The target is an HTH luxR-type domain-containing protein from Enterobacteriaceae.

Target sequence: MRHRIFTKNNYIKIAFIHLLREIIPKTHACIVDIDSYTSLSEILDEIDGIELKANQYIYILKGINVHSKVLGPLATFGRDDNLIDIIHLLKTGEPIDWSDLKQHLIMMSELSVLSRQDKEVAWSVAQHSDVSSVAKLANVNNKTIYTRIAIIARKLNLRHLNEVRTFVASEINYS

Starting minibinder: MTAEEKVEEIKRLIKERSNAKSDPKFRAEKNWIFEYAIKSILENYPISDDLKKELEELLEYIKEN

The two are predicted to dock like this:
């Protein structure tokens, strides 16, 4: 098969196969449907088991969940984009290389973008219901934890504590 | 997954989206995705004339809703 759609959603799979065959029938395109997976680690396992060729064009389909926000800087288009814009991006856009996608998935799922201290804060926030417990374990005040969470959220392309908590928890629970 | 199972999935999702139409949180997908999924079934799967007619009616429904 010249095109490959990485998705858990059958309707997404058959829709995008039809679109790709219509618009770019002579290329080898891969679409990664982020929102259909429960974690970045699940996406990594899915693509790591497949032998992909270096000349394949990779496109990231984002949705609305925290995984899509974390991968947002790599996203080519979204599920809510107009068809004519998607067609334009497929014909003229910049695909992502497989090694770059895999490296980014590893970096974000392992929180390697964060310092060791901020990794521990992110992990603790995902495991505890209140900031006071996190602050006590880290031997700092609550304000310090909120300041670190804001930095962590920004590095993960997330908005706030609850999104950080949801994202990190999904990676822990998958493993 | 059979063509009939794919059609039932699409019908359910369109109905769920229609029921949530006023809530921006549930408008994650444009109609063209459902249109392309239906076209893919019509063009690539052996289906009965009854199912073909049902899919053509569904296409008209999503253009209006």
């Amino acid at each position: 098969m010249r095109h490959r759609i990485f998705t858990k959603n059958n309707y997404i799979k058959i829709a995008f196969i039809h679109l790709l065959r219509e618009i770019i029938p002579k290329t080898h395109a891969c679409i990664v449907d982020i929102d259909s997976y429960t974690s970045l680690s699940e996406i990594l396992d899915e693509i790591d088991g497949i032998e992909l060729k270096a000349n394949q064009y990779i496109y990231i389909l984002k949705g609305i969940n925290v995984h899509s926000k974390v991968l947002g800087p790599l996203a080519t288009f979204g599920r809510d984009d107009n068809l004519i814009d998607i067609i334009h991006l497929l014909k003229t856009g910049e695909p992502i290389d497989w090694s770059d996608l895999k490296q980014h998935l590893i970096m974000m799922s392992e929180l390697s973008v964060l310092s060791r201290q901020d990794k521990e804060v992110a992990w603790s926030v995902a495991q505890h219901s209140d900031v006071s417990s996190v602050a006590k374990l880290a031997n700092v005040n609550n304000k310090t934890i909120y300041t670190r969470i804001a930095i962590i959220a920004r590095k993960l392309n997330l908005r706030h504590l609850n999104e950080v908590r949801t994202f990190v928890a999904s990676e822990i629970n998958y493993s | 997954m059979t063509a009939e199972e794919k059609v039932e999935e699409i019908k359910r999702l369109i109905k769920e989206r229609s029921n949530a139409k006023s809530d921006p949180k549930f408008r994650a997908e444009k109609n063209w995705i459902f249109e392309y999924a239906i076209k893919s079934i019509l063009e690539n799967y052996p289906i009965s004339d009854d199912l073909k007619k049902e899919l053509e009616e569904l296409l008209e429904y999503i253009k209006e809703n």

All structures and binding effects described here are computed predictions, not experimental measurements.

## Mutant 1

What do p.Ser40Gly and p.Asn44Tyr do in the binder's second helix?

Predicted binding is stronger. Gly40 gives up serine's packing against target Ile14 and His18 and its hydrogen bond to the Ile14 backbone. However, Tyr44 lies against target His18 and Arg21, which asparagine only grazed, so the broad ring may outweigh that loss. This mutant becomes the template, the design on which new mutants are built until one scores above it.

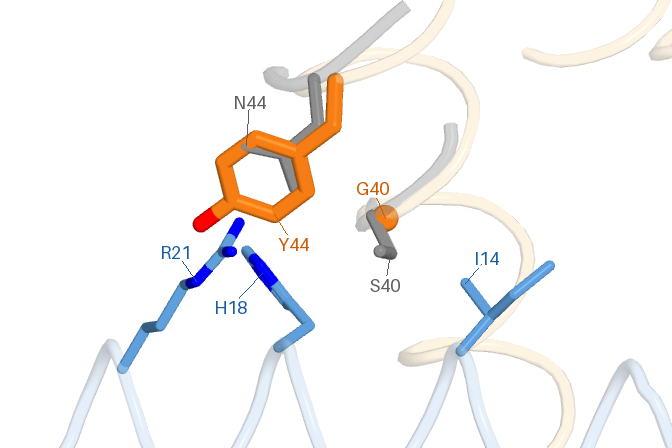
p.Ser40Gly and p.Asn44Tyr, with old side chains gray, new ones orange, and target Ile14, His18 and Arg21 blue. These views use one predicted model apiece and draw its polar contacts as dashes; the discussion ignores those that don't recur across predictions.

## Mutant 2

How does the template respond to p.Ile10Glu and p.Arg27Glu?

Predicted binding is far weaker, with no reliable bound arrangement. In the first helix, Ile10 packed against target Tyr11, while loop residue Arg27 skimmed target Asp80. Charge in a hydrophobic contact, or repulsion from the aspartate, could be responsible.

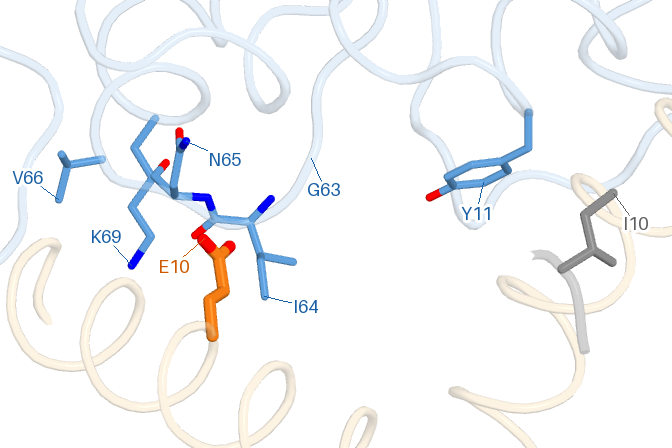
p.Ile10Glu overlaid on the template's pose, near target Tyr11, Ile64 and Asn65.

## Mutant 3

What follows from p.Lys30Arg with p.Ile41Asn?

The mutant scores far below the template and cannot be placed confidently. Loop residue Lys30 contacted target Arg79, Asp80 and Asp81, and helical Ile41 covered target Ile14. Since arginine keeps the charge, the polar replacement of isoleucine seems the likelier cause.

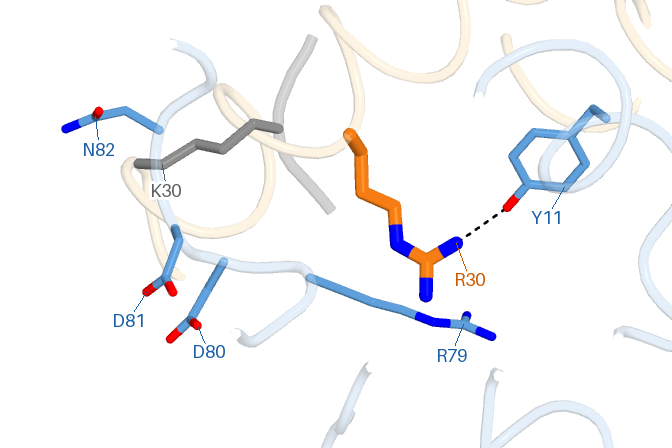
p.Lys30Arg beside target Arg79, Asp80 and Asp81.

## Mutant 4

How do p.Lys25Arg, p.Glu29Gln and p.Tyr36Val fare together?

They are predicted to impair binding severely, leaving no dependable pose. Lys25 hardly reached the target, but Glu29 hydrogen-bonded to target Tyr11 and formed a salt bridge with Arg79. Binder Tyr36 spanned target Ala15, His18, Leu19, Glu22 and Leu83, a surface probably too broad for valine.

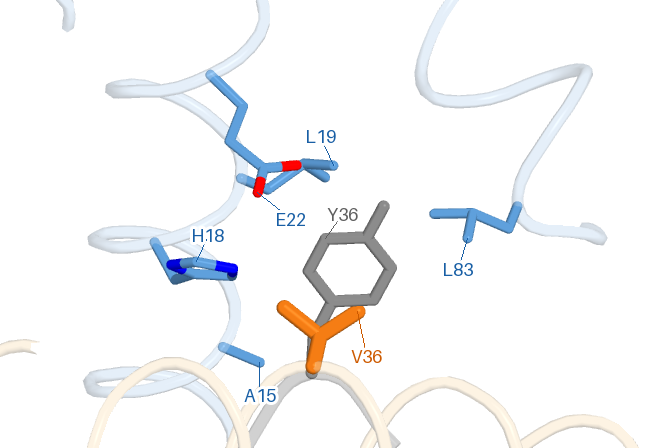
p.Tyr36Val among target Ala15, His18, Leu19, Glu22 and Leu83.

## Mutant 5

What is the effect of p.Lys25Ile and p.Tyr44Phe?

Predicted binding is weaker. Position 25 still only brushes target Ile64. Phe44 keeps target Arg21 but loses His18, suggesting that tyrosine's hydroxyl helps seat the ring.

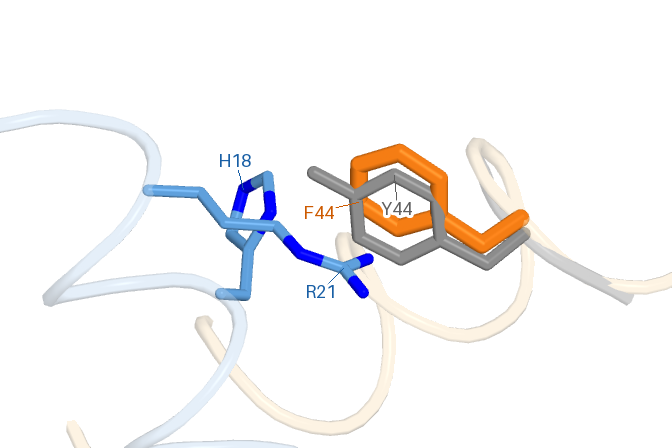
p.Tyr44Phe beside target His18 and Arg21.

## Mutant 6

Where do p.Ile10Leu, p.Leu13Gly and p.Lys25Arg leave the design?

It scores above the template and replaces it. Leu10 preserves packing against target Tyr11, Gly13 largely surrenders it, and Arg25 remains peripheral. Binder Glu9 now meets target Asn10 and Tyr11, hydrogen-bonding to the Asn10 backbone, while binder Lys39 leaves target His18. Removing bulk at position 13 may let the first helix settle differently.

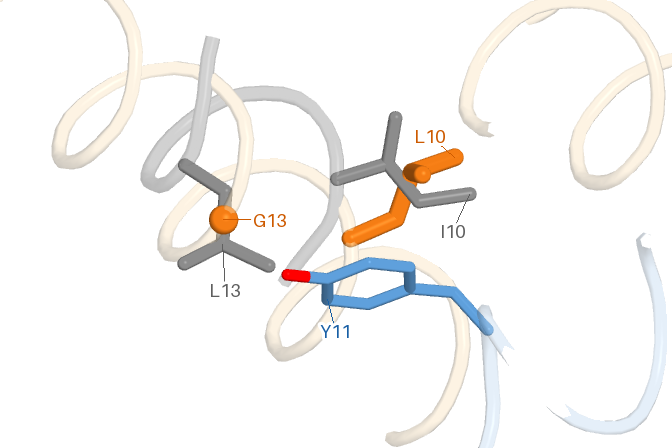
p.Ile10Leu and p.Leu13Gly around target Tyr11.

## Mutant 7

What happens with p.Ile14Trp and p.Glu29Gln in the binder?

The pair is predicted to improve binding and is carried forward. Neither residue at binder position 14 touches the target steadily. Gln29 loses glutamate's links to target Tyr11 and Arg79, but the backbones of binder Pro24 and Arg25 gain hydrogen bonds to target Arg79 and Asn9, respectively. The loop may therefore fit better. With Arg25 and Gln29 both now tolerated, Val36 becomes the main suspect in mutant 4.

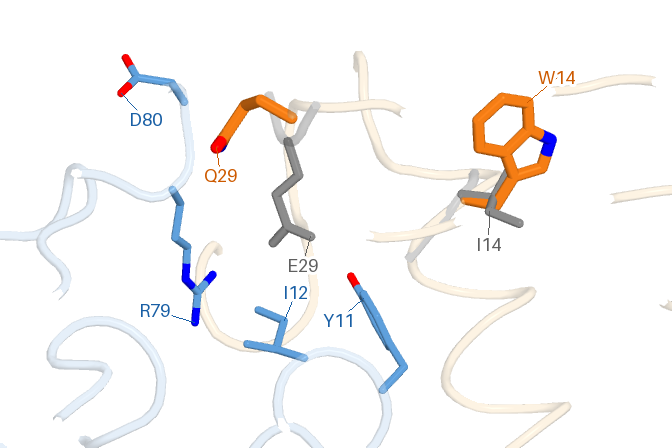
p.Glu29Gln and p.Ile14Trp with target Tyr11, Ile12, Arg79 and Asp80.

## Mutant 8

How do p.Leu10Ile, p.Tyr36Phe and p.Ala37Val compare with this template?

The combination scores far below it. Phe36 retains tyrosine's packing but cannot hydrogen-bond to target Glu22. Ile10 slips from target Tyr11, and binder Met1 and Glu9 lose contacts with target Asn10. Val37 keeps alanine's partners, though its bulk might shift the helix. No single cause is isolated.

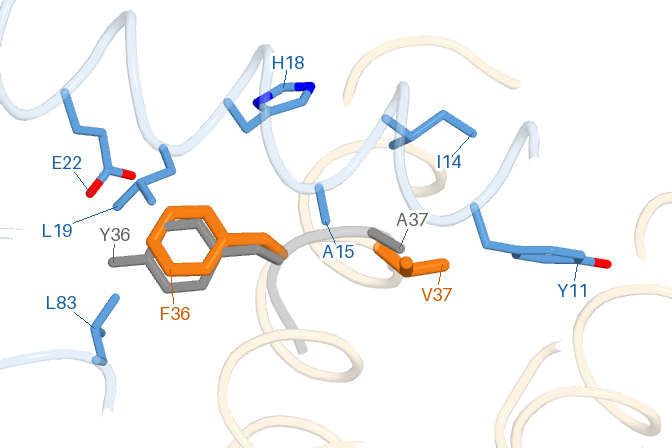
p.Tyr36Phe and p.Ala37Val near target Tyr11, Ala15, His18 and Glu22.

## Mutant 9

What comes of p.Gln29Leu, p.Ala37Asp and p.Tyr45Lys?

Predicted binding is much weaker, and no convincing complex forms. Gln29 made little contact, but Ala37 nestled against target Tyr11 and Ala15, where burying a carboxylate is probably costly. Lysine may also poorly replace binder Tyr45 against target Ile14.

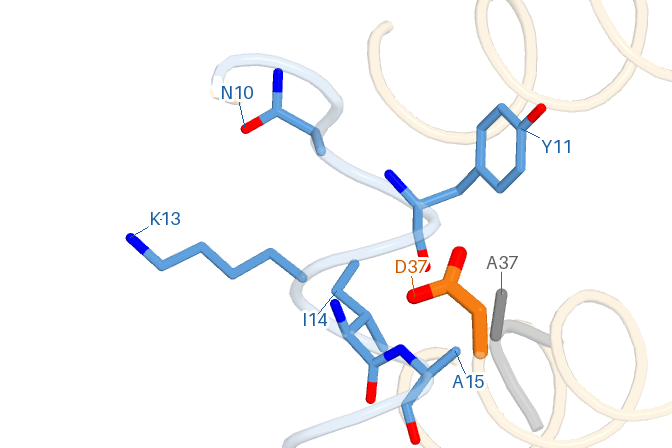
p.Ala37Asp overlaid on the template's pose, near target Tyr11, Ile14 and Ala15.

## Mutant 10

What do p.Phe26Tyr and p.Arg27Tyr do in the loop?

They are predicted to impair binding. The backbone hydrogen bonds from these positions to target Tyr11 and Arg79 disappear, as do those made by binder Pro24 and Arg25. Gln29 gains contacts with target Tyr11 and Arg79, apparently without fully compensating.

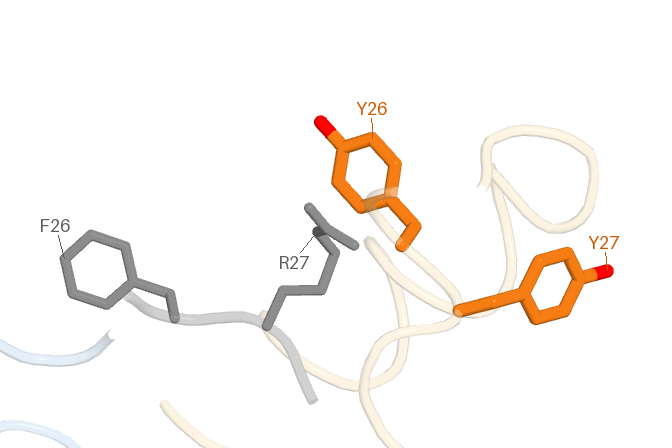
p.Phe26Tyr and p.Arg27Tyr, with the template overlaid on the new pose.

## Mutant 11

How does the design take p.Leu10Ile, p.Gln29Lys and p.Tyr45Gln?

It scores far below the template. Ile10 again scarcely reaches target Tyr11, Gln45 abandons target Ile14, and Lys29 finds no steady partner. Binder Glu9 also loses its hydrogen bonds to target Asn10. Reduced hydrophobic packing plausibly contributes.

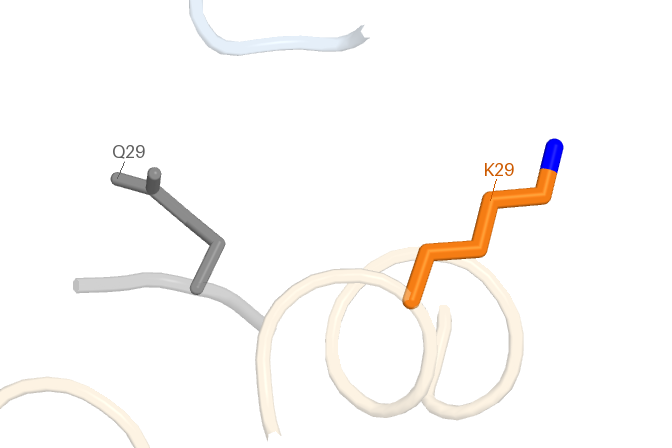
p.Gln29Lys, with the template superimposed on the new pose.

## Mutant 12

What results from p.Trp32Phe and p.Tyr45His?

Predicted binding is far weaker, and the pose becomes uncertain. Trp32 rested against target Phe16, Leu19, Leu83 and Ile86 and hydrogen-bonded to the Asp81 backbone. Phenylalanine is smaller and lacks that donor, while histidine may cover target Ile14 less well than tyrosine did.

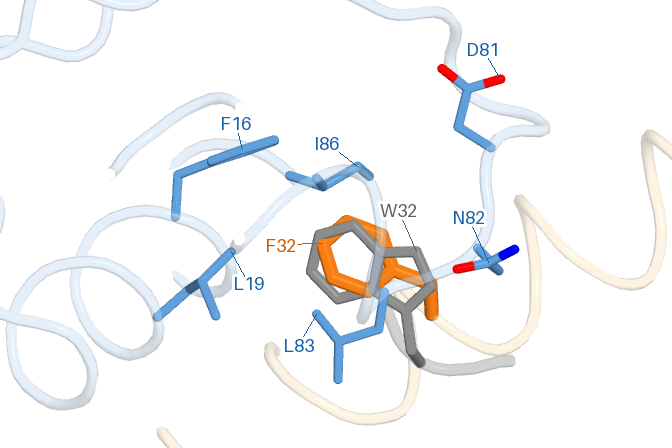
p.Trp32Phe among target Phe16, Leu19, Asp81, Leu83 and Ile86.

## Mutant 13

Do p.Glu9Phe and p.Lys30Thr help or hinder?

They are predicted to impair binding greatly. Phe9 makes a backbone hydrogen bond to target Tyr11 but forfeits glutamate's bonds to Asn10. Binder Thr30 bonds to the target's Arg79 backbone but loses Asp81 and Asn82. Lysine's reach and charge probably suit this acidic loop better.

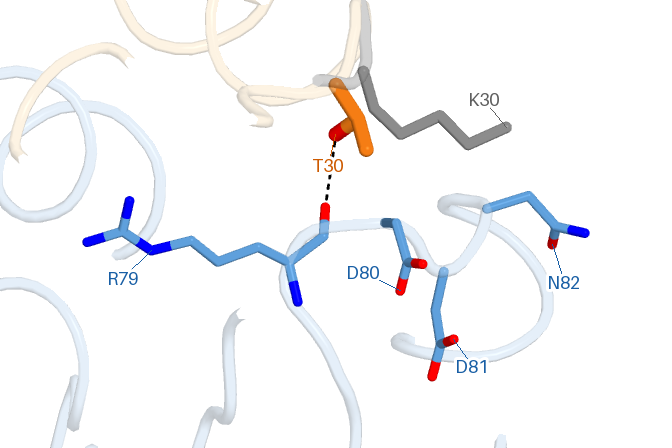
p.Lys30Thr beside target Arg79, Asp80, Asp81 and Asn82.

## Mutant 14

What about p.Arg25Ile, p.Ile41Arg and p.Glu43Tyr?

This mutant scores far below the template, with no trustworthy placement. Arg25 touched target Asn9, Ser36 and Thr38, whereas binder Glu43 was marginal. Losing the loop contacts, or bringing charged Arg41 against target Ile14, could explain the result.

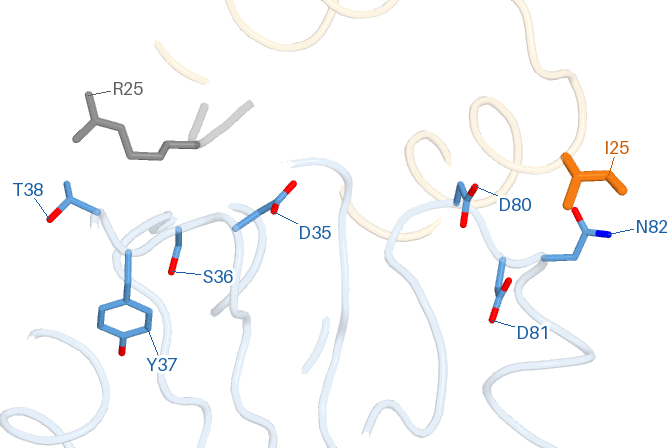
p.Arg25Ile overlaid on the template's pose, near target Asp35, Ser36 and Thr38.

## Mutant 15

How do p.Glu9Lys, p.Arg27Gln and p.Ala37Arg turn out?

Predicted binding is much weaker, and the complex is unresolved. Glu9 bonded to target Asn10, and binder Arg27 bonded through its backbone to target Arg79. Charge reversal at position 9 may hurt, and Arg37 probably cannot fit alanine's space against target Tyr11 and Ala15.

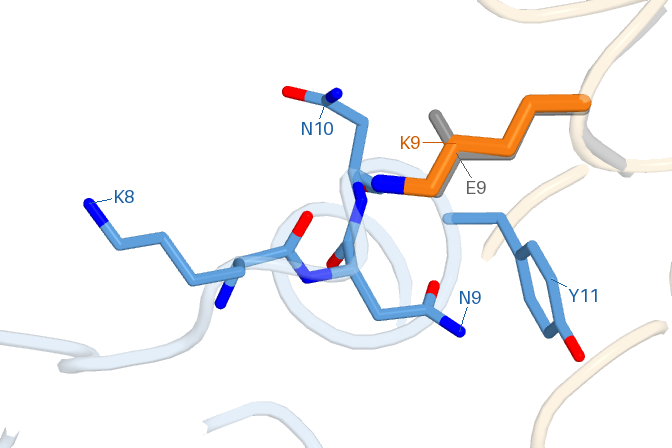
p.Glu9Lys overlaid on the template's pose, near target Lys8, Asn9, Asn10 and Tyr11.

## Mutant 16

What changes with p.Phe34Lys and p.Lys39Glu?

The substitutions are predicted to impair binding sharply, yielding no credible pose. Phe34 leaned on target Tyr11, and binder Lys39, back in contact in this template, on target His18. Lost aromatic packing is a plausible cause, although the charge reversal could also matter.

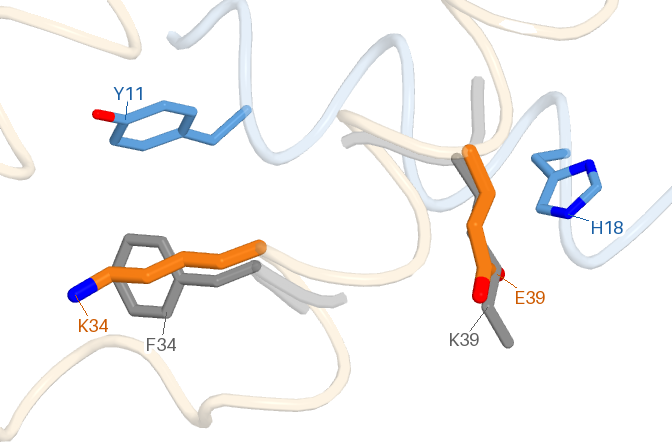
p.Phe34Lys and p.Lys39Glu with target Tyr11 and His18.

## Mutant 17

How does p.Arg25Ile fare alongside p.Ile41Ser?

The pair scores far below the template. Ile25 trades arginine's partners for target Asp35 and Arg79, and its neighbors lose backbone hydrogen bonds. Ser41 only grazes target Ile14. Every polar replacement of binder Ile41 accompanies a large decline, suggesting a hydrophobic requirement, though none is tested alone.

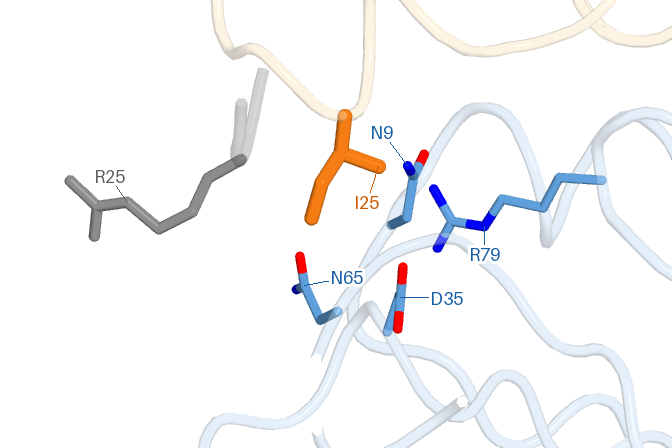
p.Arg25Ile near target Asp35 and Arg79, with the template overlaid on the new pose.

## Mutant 18

What do p.Met1Ser and p.Pro24Val bring?

Predicted binding is far weaker. Ser1 loses methionine's contact with target Asn10, and binder Val24 loses proline's contacts with target Ile64 and Arg79. Backbone bonds from binder Arg25 and Phe26 also vanish, so proline's rigidity may organize the loop.

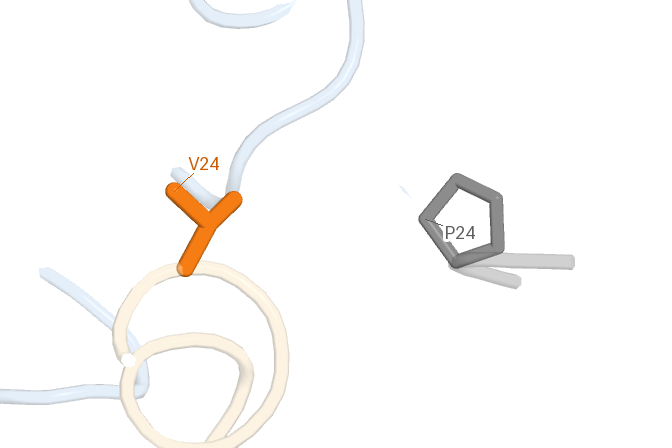
p.Pro24Val, with the template laid over the new pose.

## Mutant 19

What is the outcome of p.Leu10Phe and p.Arg25Met?

The mutant scores far below the template. Phe10 still meets target Tyr11. Binder Met25 keeps target Asn9 and Ser36, exchanging Thr38 for Lys8 and Arg79. Binder Ala28 loses its backbone bond to target Tyr11, but the contacts do not explain so large a decline.

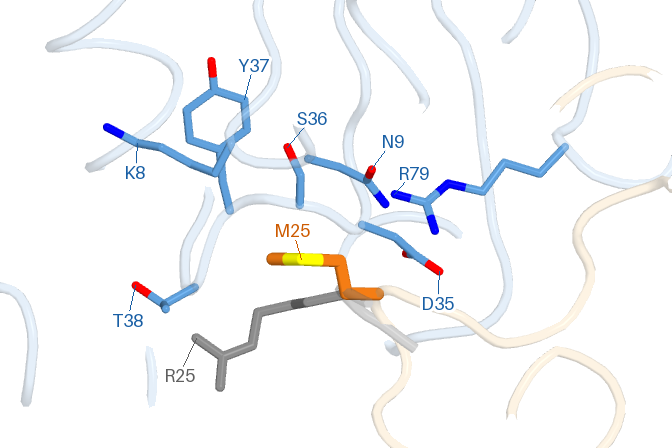
p.Arg25Met among target Lys8, Asn9, Ser36 and Arg79.

## What this target asks of a binder

Mutant 7 is the best design and scores far above the start. It carries p.Ile10Leu, p.Leu13Gly, p.Ile14Trp, p.Lys25Arg, p.Glu29Gln, p.Ser40Gly and p.Asn44Tyr.

Final sequence: MTAEEKVEELKRGWKERSNAKSDPRFRAQKNWIFEYAIKGILEYYPISDDLKKELEELLEYIKEN

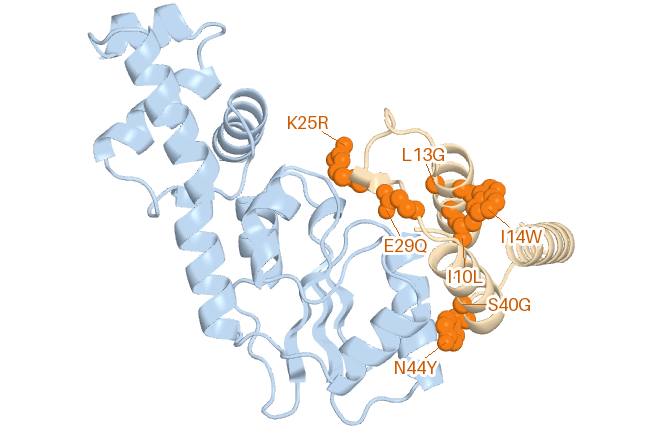
The final complex, with the target pale blue, the binder pale orange and substituted side chains as orange spheres.

Because substitutions always come in groups, individual preferences remain inferences. In the binder's second helix, the predictions favor aromatics that both pack and hydrogen-bond: Trp32 on the hydrophobic patch around target Phe16, Tyr36 reaching target Glu22, and Tyr44 beside target His18. They also favor hydrophobic cover for target Tyr11, from binder Leu10, Ile33, Phe34 and a small Ala37, and for target Ile14, from binder Ile41 and Tyr45.

Around this core, the favored binder has Glu9 bonding to target Asn10, Lys30 along the target's acidic loop, and its own Pro24 to Ala28 stretch shaped for backbone hydrogen bonds. The predictions disfavor putting polar or charged groups into the hydrophobic contacts, enlarging Ala37, stripping the aromatics of their hydrogen-bonding groups, and disturbing that stretch of the binder's loop.